Student: The target is the bacterial small ribosomal subunit protein bS6: MTKRRKKLKNYEVLTVFKASLDADEIDKNLSKIEENVNKFEGKIVKVEKIGRKKLAYDIQKFSDGYFVNQIVALPAEKVKEFRRMLKLNDNILRIMLLDITEKAAV

The starting antibody Fv is: VH: EVQLQQSGAELVRAGSSVKMSCKASGYTFTYYRMNWVKQRPGQGLEWIGYIIPDNGDTKYNEKFKGKTTLTVDKSSSTAYMQLRSLTSEDSAVYFCARGFSLYLAGALGYWGQGTTLTVSS VL: DISMTQGTSSLSARLGDRVTISCRASQDIRNRLNWYQQKPDGTVSLLIYYADSLASGVPSRFSGSGSGTDYSLTISTLEQEDIATYFCQQDYSGPLTFGGGTKLEIK

Structure prediction before any mutation:
């Protein structure tokens, strides 16, 4: 009847999108990411749309990217699959994912 | 998983009021808009409005202003819709529906099972 | 208000057929178009968001296309469980508005 909750860890996820995407297309992609987080029984904790910034070097002929930082709570066993899903998104140039759980347990 | 559980069917007399509920689970209730949608037989779907659970702010379809009041109880993760001055035109199935995401809030990603309202004379 | 028109209210097709359901908006809605499936038991679910993005758990035989004012939902190979009524809906401008629905039946 009552399902035992999985222990969630917090991850800082920096996503760099192709600069060719407009605001609605960014929102579409963020919605897809959110849908997958929910499927993995996690939640979005915080989002910061950092915006357009120059890249240190070109990626796929882009010299700029659109940066979004998120704090995502996920079960640890789902992190590999989450990272894989992000890598398969053709609109994402780069991903940085860091475990930041050390501050909180609830 | 996101679940929206609506209150049971209602049979009420014309001229009265009714208040139906939508209990949410499986997500952070205050993060997402709760929408309400009316479906009359043969009339398709009509958007009634939404409420923002965090602060109680509402947006109504002009067609339903004066008829409808949306409220929430954050402590029980429950949204409510009250319909007043009921007529036969209010006989319908009413759905609650949560916005799909933080970003595409106008897509209705998760729906309750519906509450059937029948208004008798 | 933006009106949404589904030109066909009822459509019959055979199992295995390719089925296309059309939706037209009264103005450009910039791909802010969603598709819903309502099963005979009344259950409603989101199929497609932002014109062509498949919601999680929706079979890959469903696809969305279109732009501007003209949009389509396609079922590549019709299956029995696809018996339902399909609604388009715009979220470009308030109030949110739906098409009249297309009821899909098996011949």
């Amino acid at each position: 009847m009552t399902k035992r909750r999985k222990k969630l860890k917090n991850y800082e996820v920096l996503t760099v999108f192709k600069a060719s995407l407009d605001a609605d297309e960014i929102d579409k992609n963020l919605s897809k990411i959110e849908e997958n987080v929910n499927k993995f029984e996690g939640k979005i904790v915080k989002v910061e749309k950092i915006g357009r910034k120059k890249l240190a070097y070109d990626i796929q002929k882009f010299s700029d990217g659109y940066f979004v930082n998120q704090i995502v709570a996920l079960p640890a066993e789902k992190v590999k699959e989450f990272r894989r899903m992000l890598k398969l998104n053709d609109n994402i140039l780069r991903i940085m994912l860091l475990d930041i759980t050390e501050k909180a347990a609830v | 998983e996101v679940q929206l559980q609506q209150s049971g069917a209602e049979l009420v007399r014309a001229g009265s009021s009714v208040k139906m509920s939508c209990k949410a689970s499986g997500y952070t209730f205050t993060y997402y808009r709760m929408n309400w949608v009316k479906q009359r037989p043969g009339q398709g779907l009509e958007w009634i409005g939404y409420i923002i659970p965090d602060n109680g702010d509402t947006k109504y379809n002009e067609k339903f202003k004066g008829k409808t009041t949306l409220t929430v109880d954050k402590s029980s993760s429950t949204a409510y819709m009250q319909l007043r001055s009921l007529t036969s035109e209010d006989s319908a199935v009413y759905f609650c529906a949560r916005g799909f995401s933080l970003y595409l809030a106008g897509a209705l990603g998760y729906w309750g099972q519906g509450t059937t309202l029948t208004v008798s004379s | 208000d933006i009106s949404m028109t589904q030109g066909t209210s009822s459509l019959s097709a055979r199992l295995g057929d390719r089925v296309t359901i059309s939706c037209r908006a009264s103005q450009d809605i910039r791909n802010r178009l969603n598709w819903y499936q309502q099963k005979p038991d009344g259950t409603v679910s989101l199929l497609i968001y932002y014109a062509d993005s498949l919601a999680s758990g929706v079979p890959s035989r469903f696809s969305g296309s279109g732009s501007g004012t003209d949009y389509s939902l396609t079922i590549s190979t019709l299956e029995q469980e696809d018996i339902a009524t399909y609604f388009c809906q715009q979220d470009y401008s308030g109030p949110l508005t739906f098409g009249g629905g297309t009821k899909l039946e098996i011949k």

Where do they meet?

Tutor: Mostly on a helical face bearing target Asp24, Asp27, Lys28, Ser31, Glu34 and Glu35, beside strand residues Ile44 and Val47. Numbering is sequential along each chain. Every structure and outcome here is a computer prediction, not a measurement. We compare each variant with the working design, the best so far.

Student: Heavy-chain Arg98 has no steady target contact, and light-chain Ala55 only grazes target Glu35. Should I worry that heavy-chain R98Y with light-chain A55R might wreck binding?

Tutor: No, predicted binding hardly moves, so neither is kept. Arg55 gains a salt bridge to Glu35, but light-chain Ser56 stops resting against that glutamate, perhaps offsetting the gain.

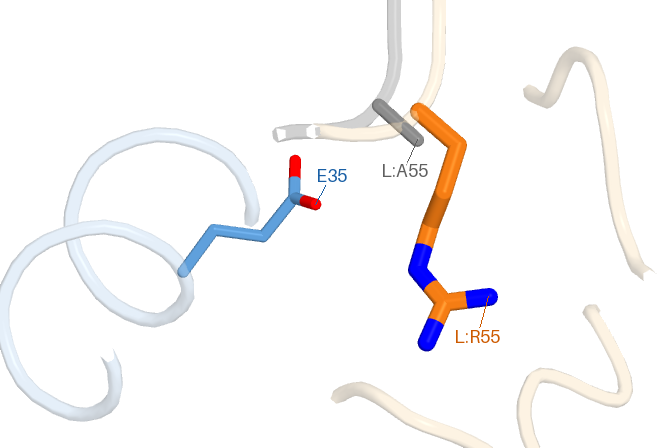
Light-chain A55R beside target Glu35, with the old side chain gray, the new one orange and target residues blue. These views use one predicted model apiece and draw its polar contacts as dashes; the text follows the consensus of the predictions, so the two can differ.

Student: Heavy-chain Phe100 touches target Ser31 and Glu35, while light-chain Arg32 pairs with target Asp24 and light-chain Ser53 hydrogen-bonds to target Lys28. What happens with heavy-chain F100W plus light-chain R32E and S53D?

Tutor: Predicted binding gets far weaker, with no reliable pose. Glu32 could repel Asp24, though no mutation is tested alone.

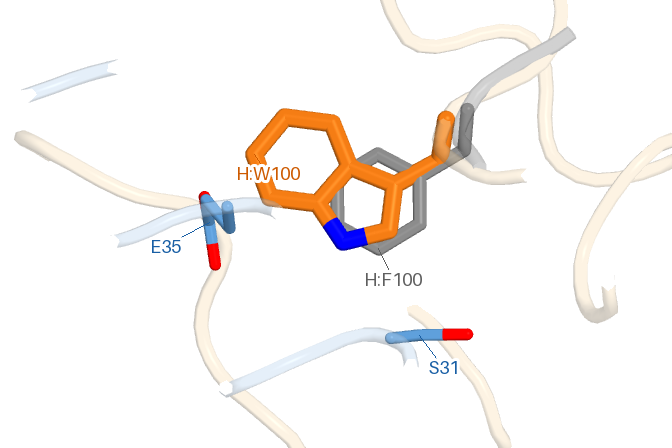
Heavy-chain F100W overlaid on the earlier pose, near target Ser31 and Glu35.

Student: Heavy-chain Tyr32 hydrogen-bonds to target Glu34, heavy-chain Tyr103 covers target Asp27, Leu30 and Val47, and light-chain Tyr50 meets target Asp24 and Lys28. Do heavy-chain Y32F and Y103Q with light-chain Y50L lose affinity?

Tutor: Yes, a large loss is predicted, and the placement becomes uncertain. Three interface tyrosines change together, so the blame can't be divided.

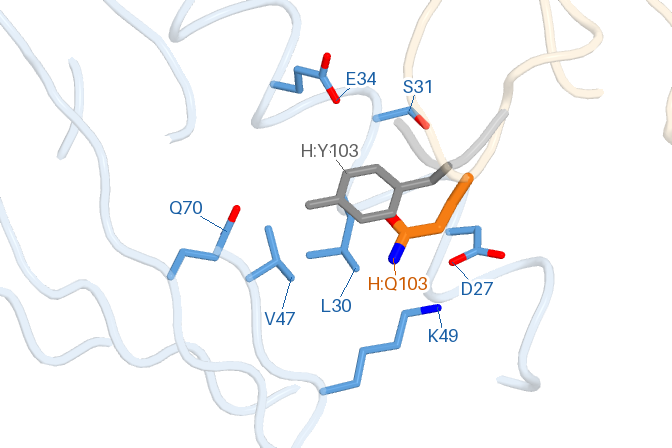
Heavy-chain Y103Q overlaid on the earlier pose, near target Asp27, Leu30 and Val47.

Student: Light-chain Arg32 pairs with target Asp24, and light-chain Ser56 holds target Glu35 through its backbone. Do R32Y and S56L make the binder less effective?

Tutor: Yes, far less in the model, which finds no convincing pose. Losing the salt bridge is a plausible cause, but Leu56 may contribute.

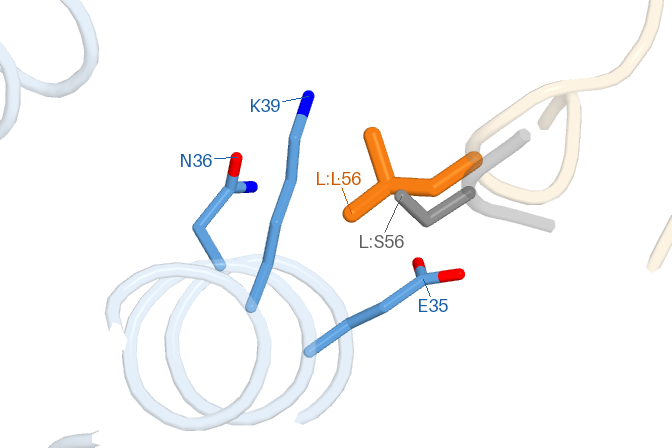
Light-chain S56L near target Glu35, Asn36 and Lys39.

Student: Might heavy-chain Y103N alone, replacing the ring over target Asp27, Leu30 and Val47, bind more poorly?

Tutor: Yes, much poorer binding is expected, without a dependable pose. Small, polar asparagine probably cannot cover that partly hydrophobic patch.

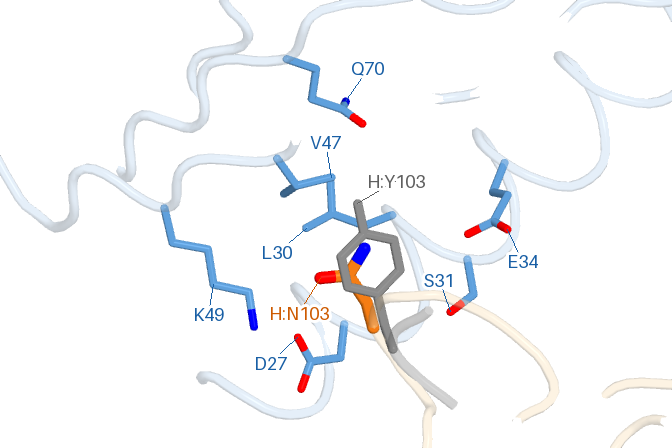
Heavy-chain Y103N near target Asp27, Leu30 and Val47.

Student: Heavy-chain Tyr32, in CDR-H1, leans on and hydrogen-bonds to target Glu34. Should Y32V worry me?

Tutor: Yes, binding is predicted to worsen sharply, and no pose is trustworthy. Valine lacks both the reach and the hydroxyl, and either could matter.

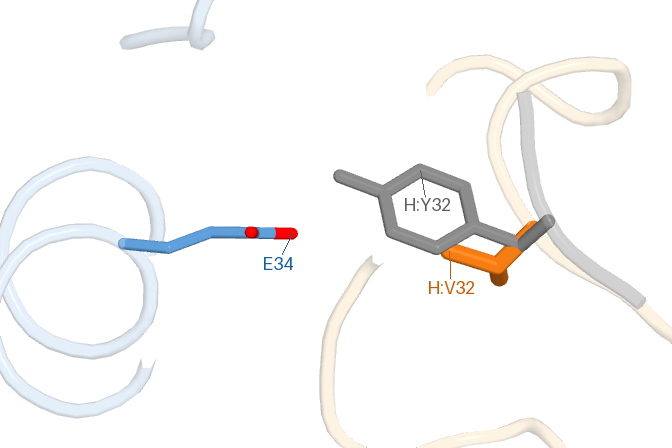
Heavy-chain Y32V near target Glu34.

Student: What happens with heavy-chain F100I, where the CDR-H3 ring touches target Ser31 and Glu35?

Tutor: Predicted binding improves, making this the working design. Ile100 keeps only Glu35, but light-chain Tyr49 reaches Ser31 and heavy-chain Arg98 forms a salt bridge with target Glu34. The smaller side chain may let its neighbours settle differently.

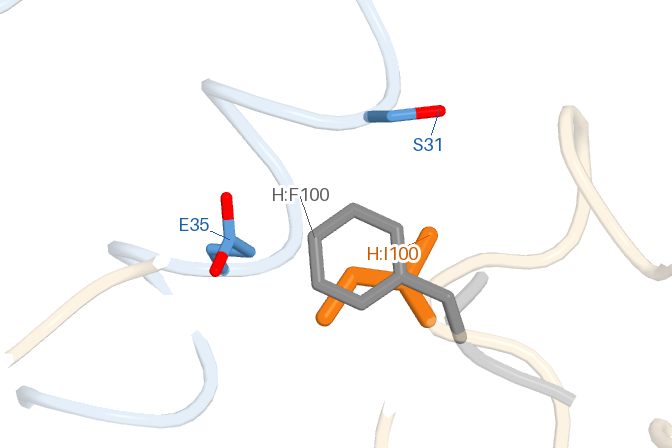
Heavy-chain F100I near target Ser31 and Glu35.

Student: Heavy-chain Tyr31 hydrogen-bonds to the backbone of target Val45, and light-chain Ser56 contacts target Glu35. Does heavy-chain Y31Q with light-chain S56M lose affinity?

Tutor: No, it gains predicted affinity, and both carry forward. Gln31 bonds to the backbone of target Ile44. Met56 keeps the backbone bond to Glu35 and extends to target Asn36 and Lys39, plausibly burying more surface.

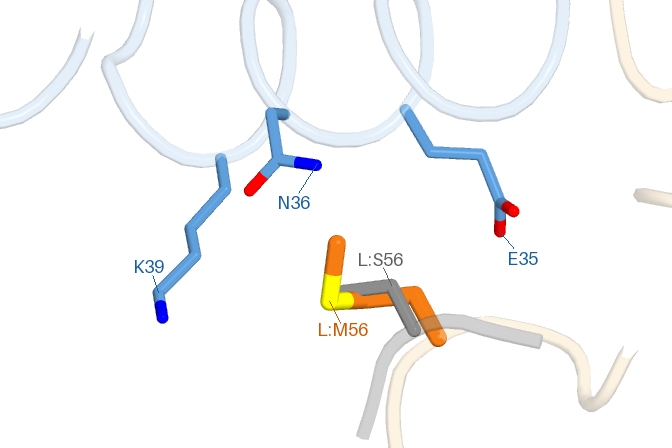
Light-chain S56M near target Glu35, Asn36 and Lys39.

Student: Heavy-chain Tyr103 now also hydrogen-bonds to target Gln70, and light-chain Met56 spans target Glu35, Asn36 and Lys39. Are heavy-chain Y103I and light-chain M56I together less effective?

Tutor: Yes, the model finds them far less effective. Ile103 loses target Val47 and Gln70, and Ile56 loses Lys39. Both appear too short, though their effects aren't separated.

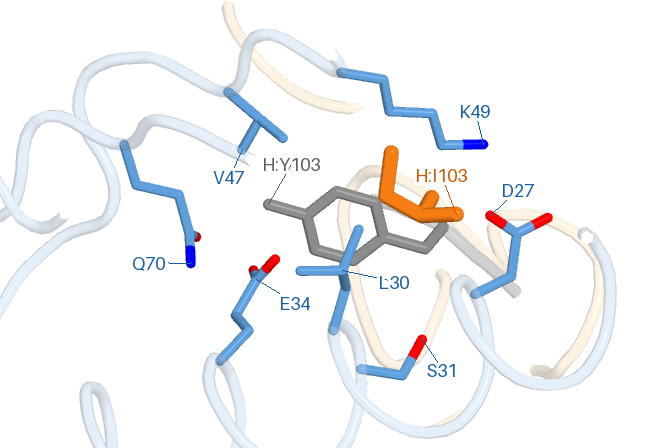
Heavy-chain Y103I near target Asp27, Leu30, Val47 and Gln70.

Student: Heavy-chain Leu102 rests on target Ile44 and binds target Glu34 through its backbone. Might L102I bind more poorly?

Tutor: Yes, poorer binding is expected. Isoleucine keeps both contacts, so they don't explain the drop.

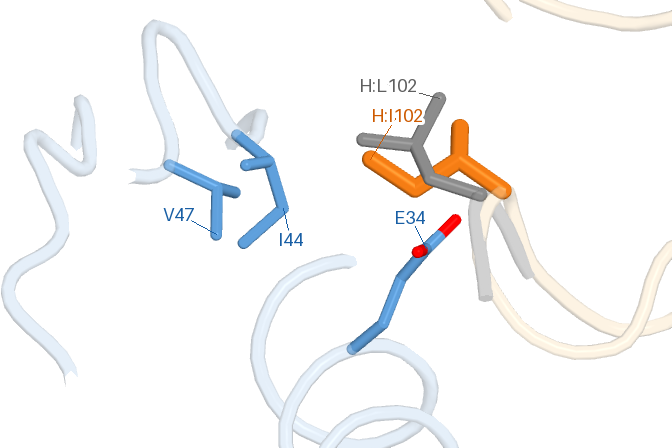
Heavy-chain L102I near target Glu34, Ile44 and Val47.

Student: Heavy-chain Ile100 touches target Glu35. Should I worry about reverting with I100F?

Tutor: No, it seems to leave predicted binding alone, and Ile100 stays. Phenylalanine regains target Ser31 while light-chain Tyr49 loses it. Isoleucine's earlier advantage apparently depends on context.

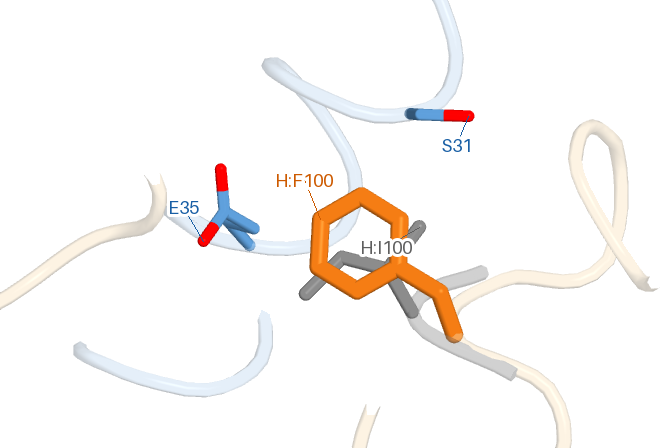
Heavy-chain I100F near target Ser31 and Glu35.

Student: Light-chain Tyr49, a framework residue, touches target Ser31 and hydrogen-bonds to target Glu35 and the Lys32 backbone. What happens with Y49F?

Tutor: Computed binding gets much weaker. Phe49 holds no steady contact, and light-chain Met56 loses its bond to Glu35. Only a hydroxyl is removed, suggesting that it anchors this region.

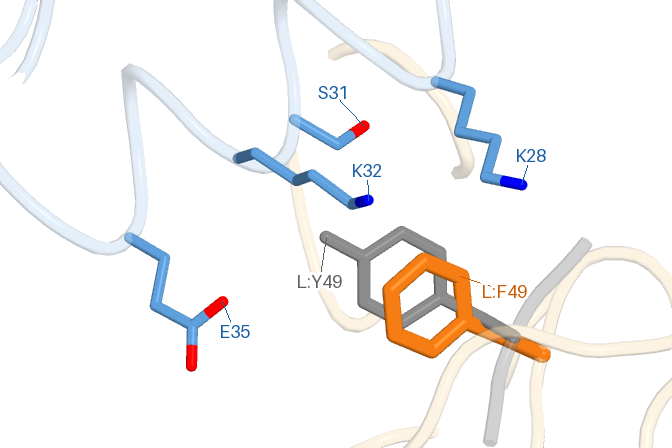
Light-chain Y49F near target Ser31, Lys32 and Glu35.

Student: In the heavy chain, Ile100 meets target Glu35, Leu102 meets target Glu34 and Ile44, and Ala105 has no lasting contact. Does combining I100F, L102I and A105R lose affinity?

Tutor: No, predicted affinity rises, and all three are kept. Positions 100 and 102 retain those partners, while Arg105 makes no steady contact. Since the other two don't help individually, Arg105 may suit the acidic surroundings, but it isn't tested alone.

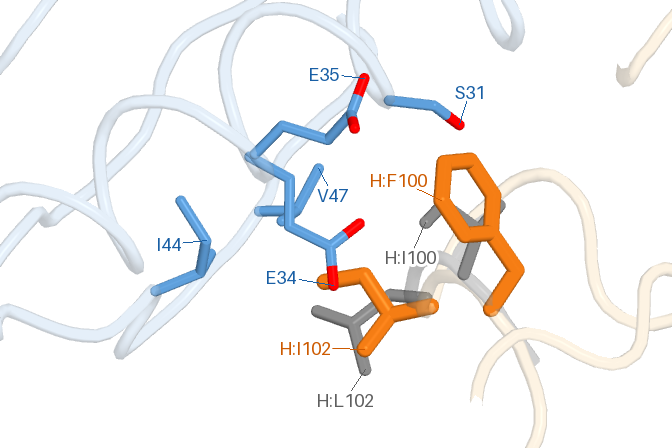
Heavy-chain L102I and I100F near target Glu34, Glu35 and Ile44.

Student: Light-chain Met56 lies along target Glu35, Asn36 and Lys39. Does M56S make the binder less effective?

Tutor: Yes, according to the prediction. Serine keeps the backbone bond but loses the side-chain packing, which supports a benefit from methionine's length.

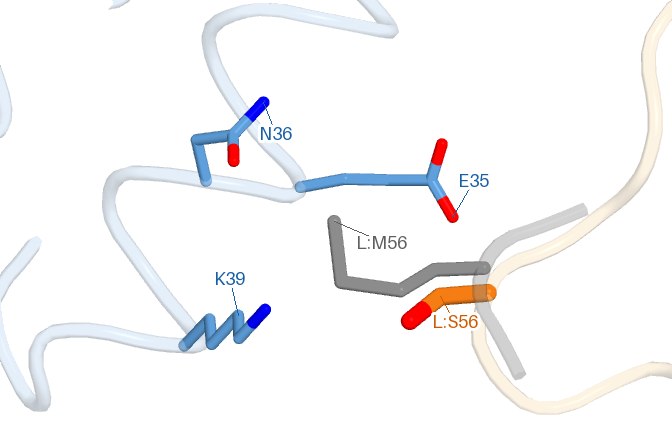
Light-chain M56S near target Glu35, Asn36 and Lys39.

Student: Heavy-chain Gly99 and Ala107 have no steady target contacts. Might G99S with A107V bind more poorly?

Tutor: No, it should bind better in the model, and both join the working design. Neither gains a contact, so the interface offers no explanation. They might steady the CDR-H3 loop.

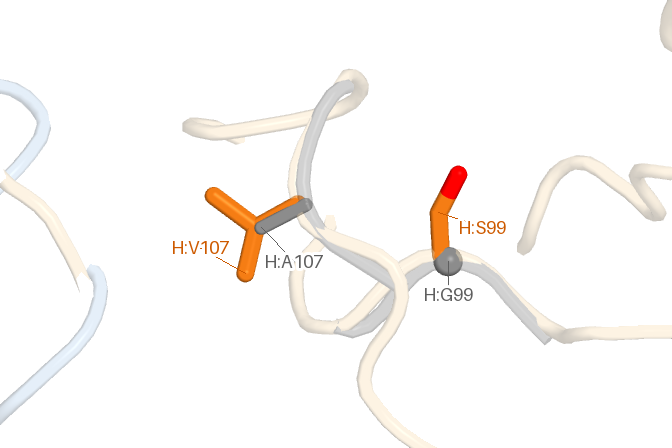
Heavy-chain G99S and A107V, with no target residue close enough to draw.

Student: Heavy-chain Phe100 touches target Glu35, and light-chain Arg30 pairs with target Asp22. Should heavy-chain F100L with light-chain R30H worry me?

Tutor: Yes, binding is predicted to worsen. Leu100 still meets Glu35, but mostly uncharged His30 loses the salt bridge. That is the likelier cause, though it isn't isolated.

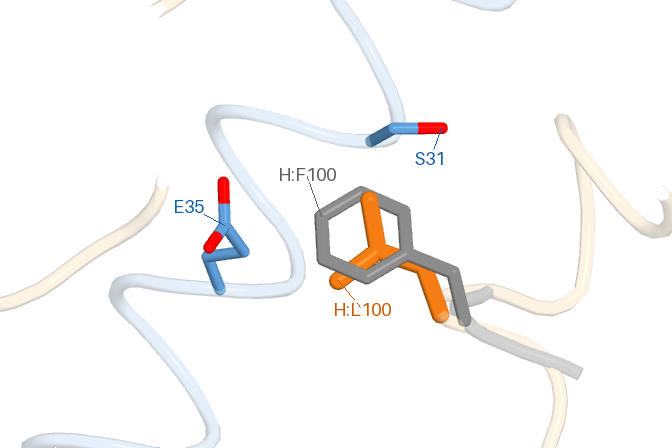
Heavy-chain F100L near target Ser31 and Glu35.

Student: Heavy-chain Ile102 contacts target Glu34 and Ile44. What happens with I102L?

Tutor: Predicted binding is roughly unchanged, so Ile102 stays. Leucine makes the same contacts, and its earlier advantage doesn't recur in this background.

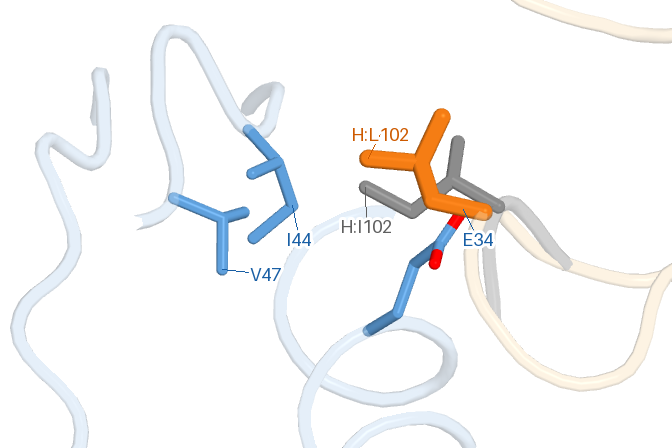
Heavy-chain I102L near target Glu34, Ile44 and Val47.

Student: Which design comes out best?

Tutor: The one with heavy-chain Y31Q, G99S, L102I, A105R and A107V and light-chain S56M. It has a confidently modelled interface and is predicted to bind far better than the start.

Its sequence is: VH: EVQLQQSGAELVRAGSSVKMSCKASGYTFTQYRMNWVKQRPGQGLEWIGYIIPDNGDTKYNEKFKGKTTLTVDKSSSTAYMQLRSLTSEDSAVYFCARSFSIYLRGVLGYWGQGTTLTVSS VL: DISMTQGTSSLSARLGDRVTISCRASQDIRNRLNWYQQKPDGTVSLLIYYADSLAMGVPSRFSGSGSGTDYSLTISTLEQEDIATYFCQQDYSGPLTFGGGTKLEIK

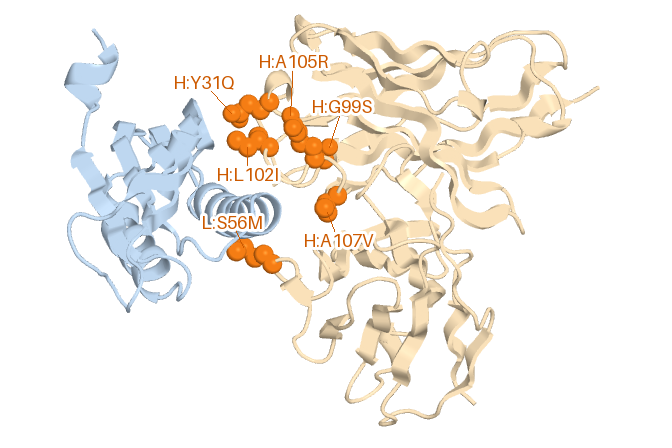
The final complex, with the target pale blue, the binder pale orange and side chains that differ from the start as orange spheres.

Student: So what does this target want?

Tutor: The predictions favor three tyrosines: heavy-chain Tyr103 spanning target Leu30, Val47 and Gln70, heavy-chain Tyr32 bonding to target Glu34, and light-chain Tyr49 offering its hydroxyl to target Glu35. They also favor long, flexible methionine at light-chain 56 and, less certainly, light-chain Arg30 and Arg32 facing target Asp22 and Asp24.

Heavy-chain 100 accepts phenylalanine or isoleucine, and 102 leucine or isoleucine, with preferences depending on context. CDR-H3 positions without target contacts can matter too. Avoid shrinking those three tyrosines, removing the Tyr49 hydroxyl, shortening Met56 or giving up positive charge opposite the aspartates.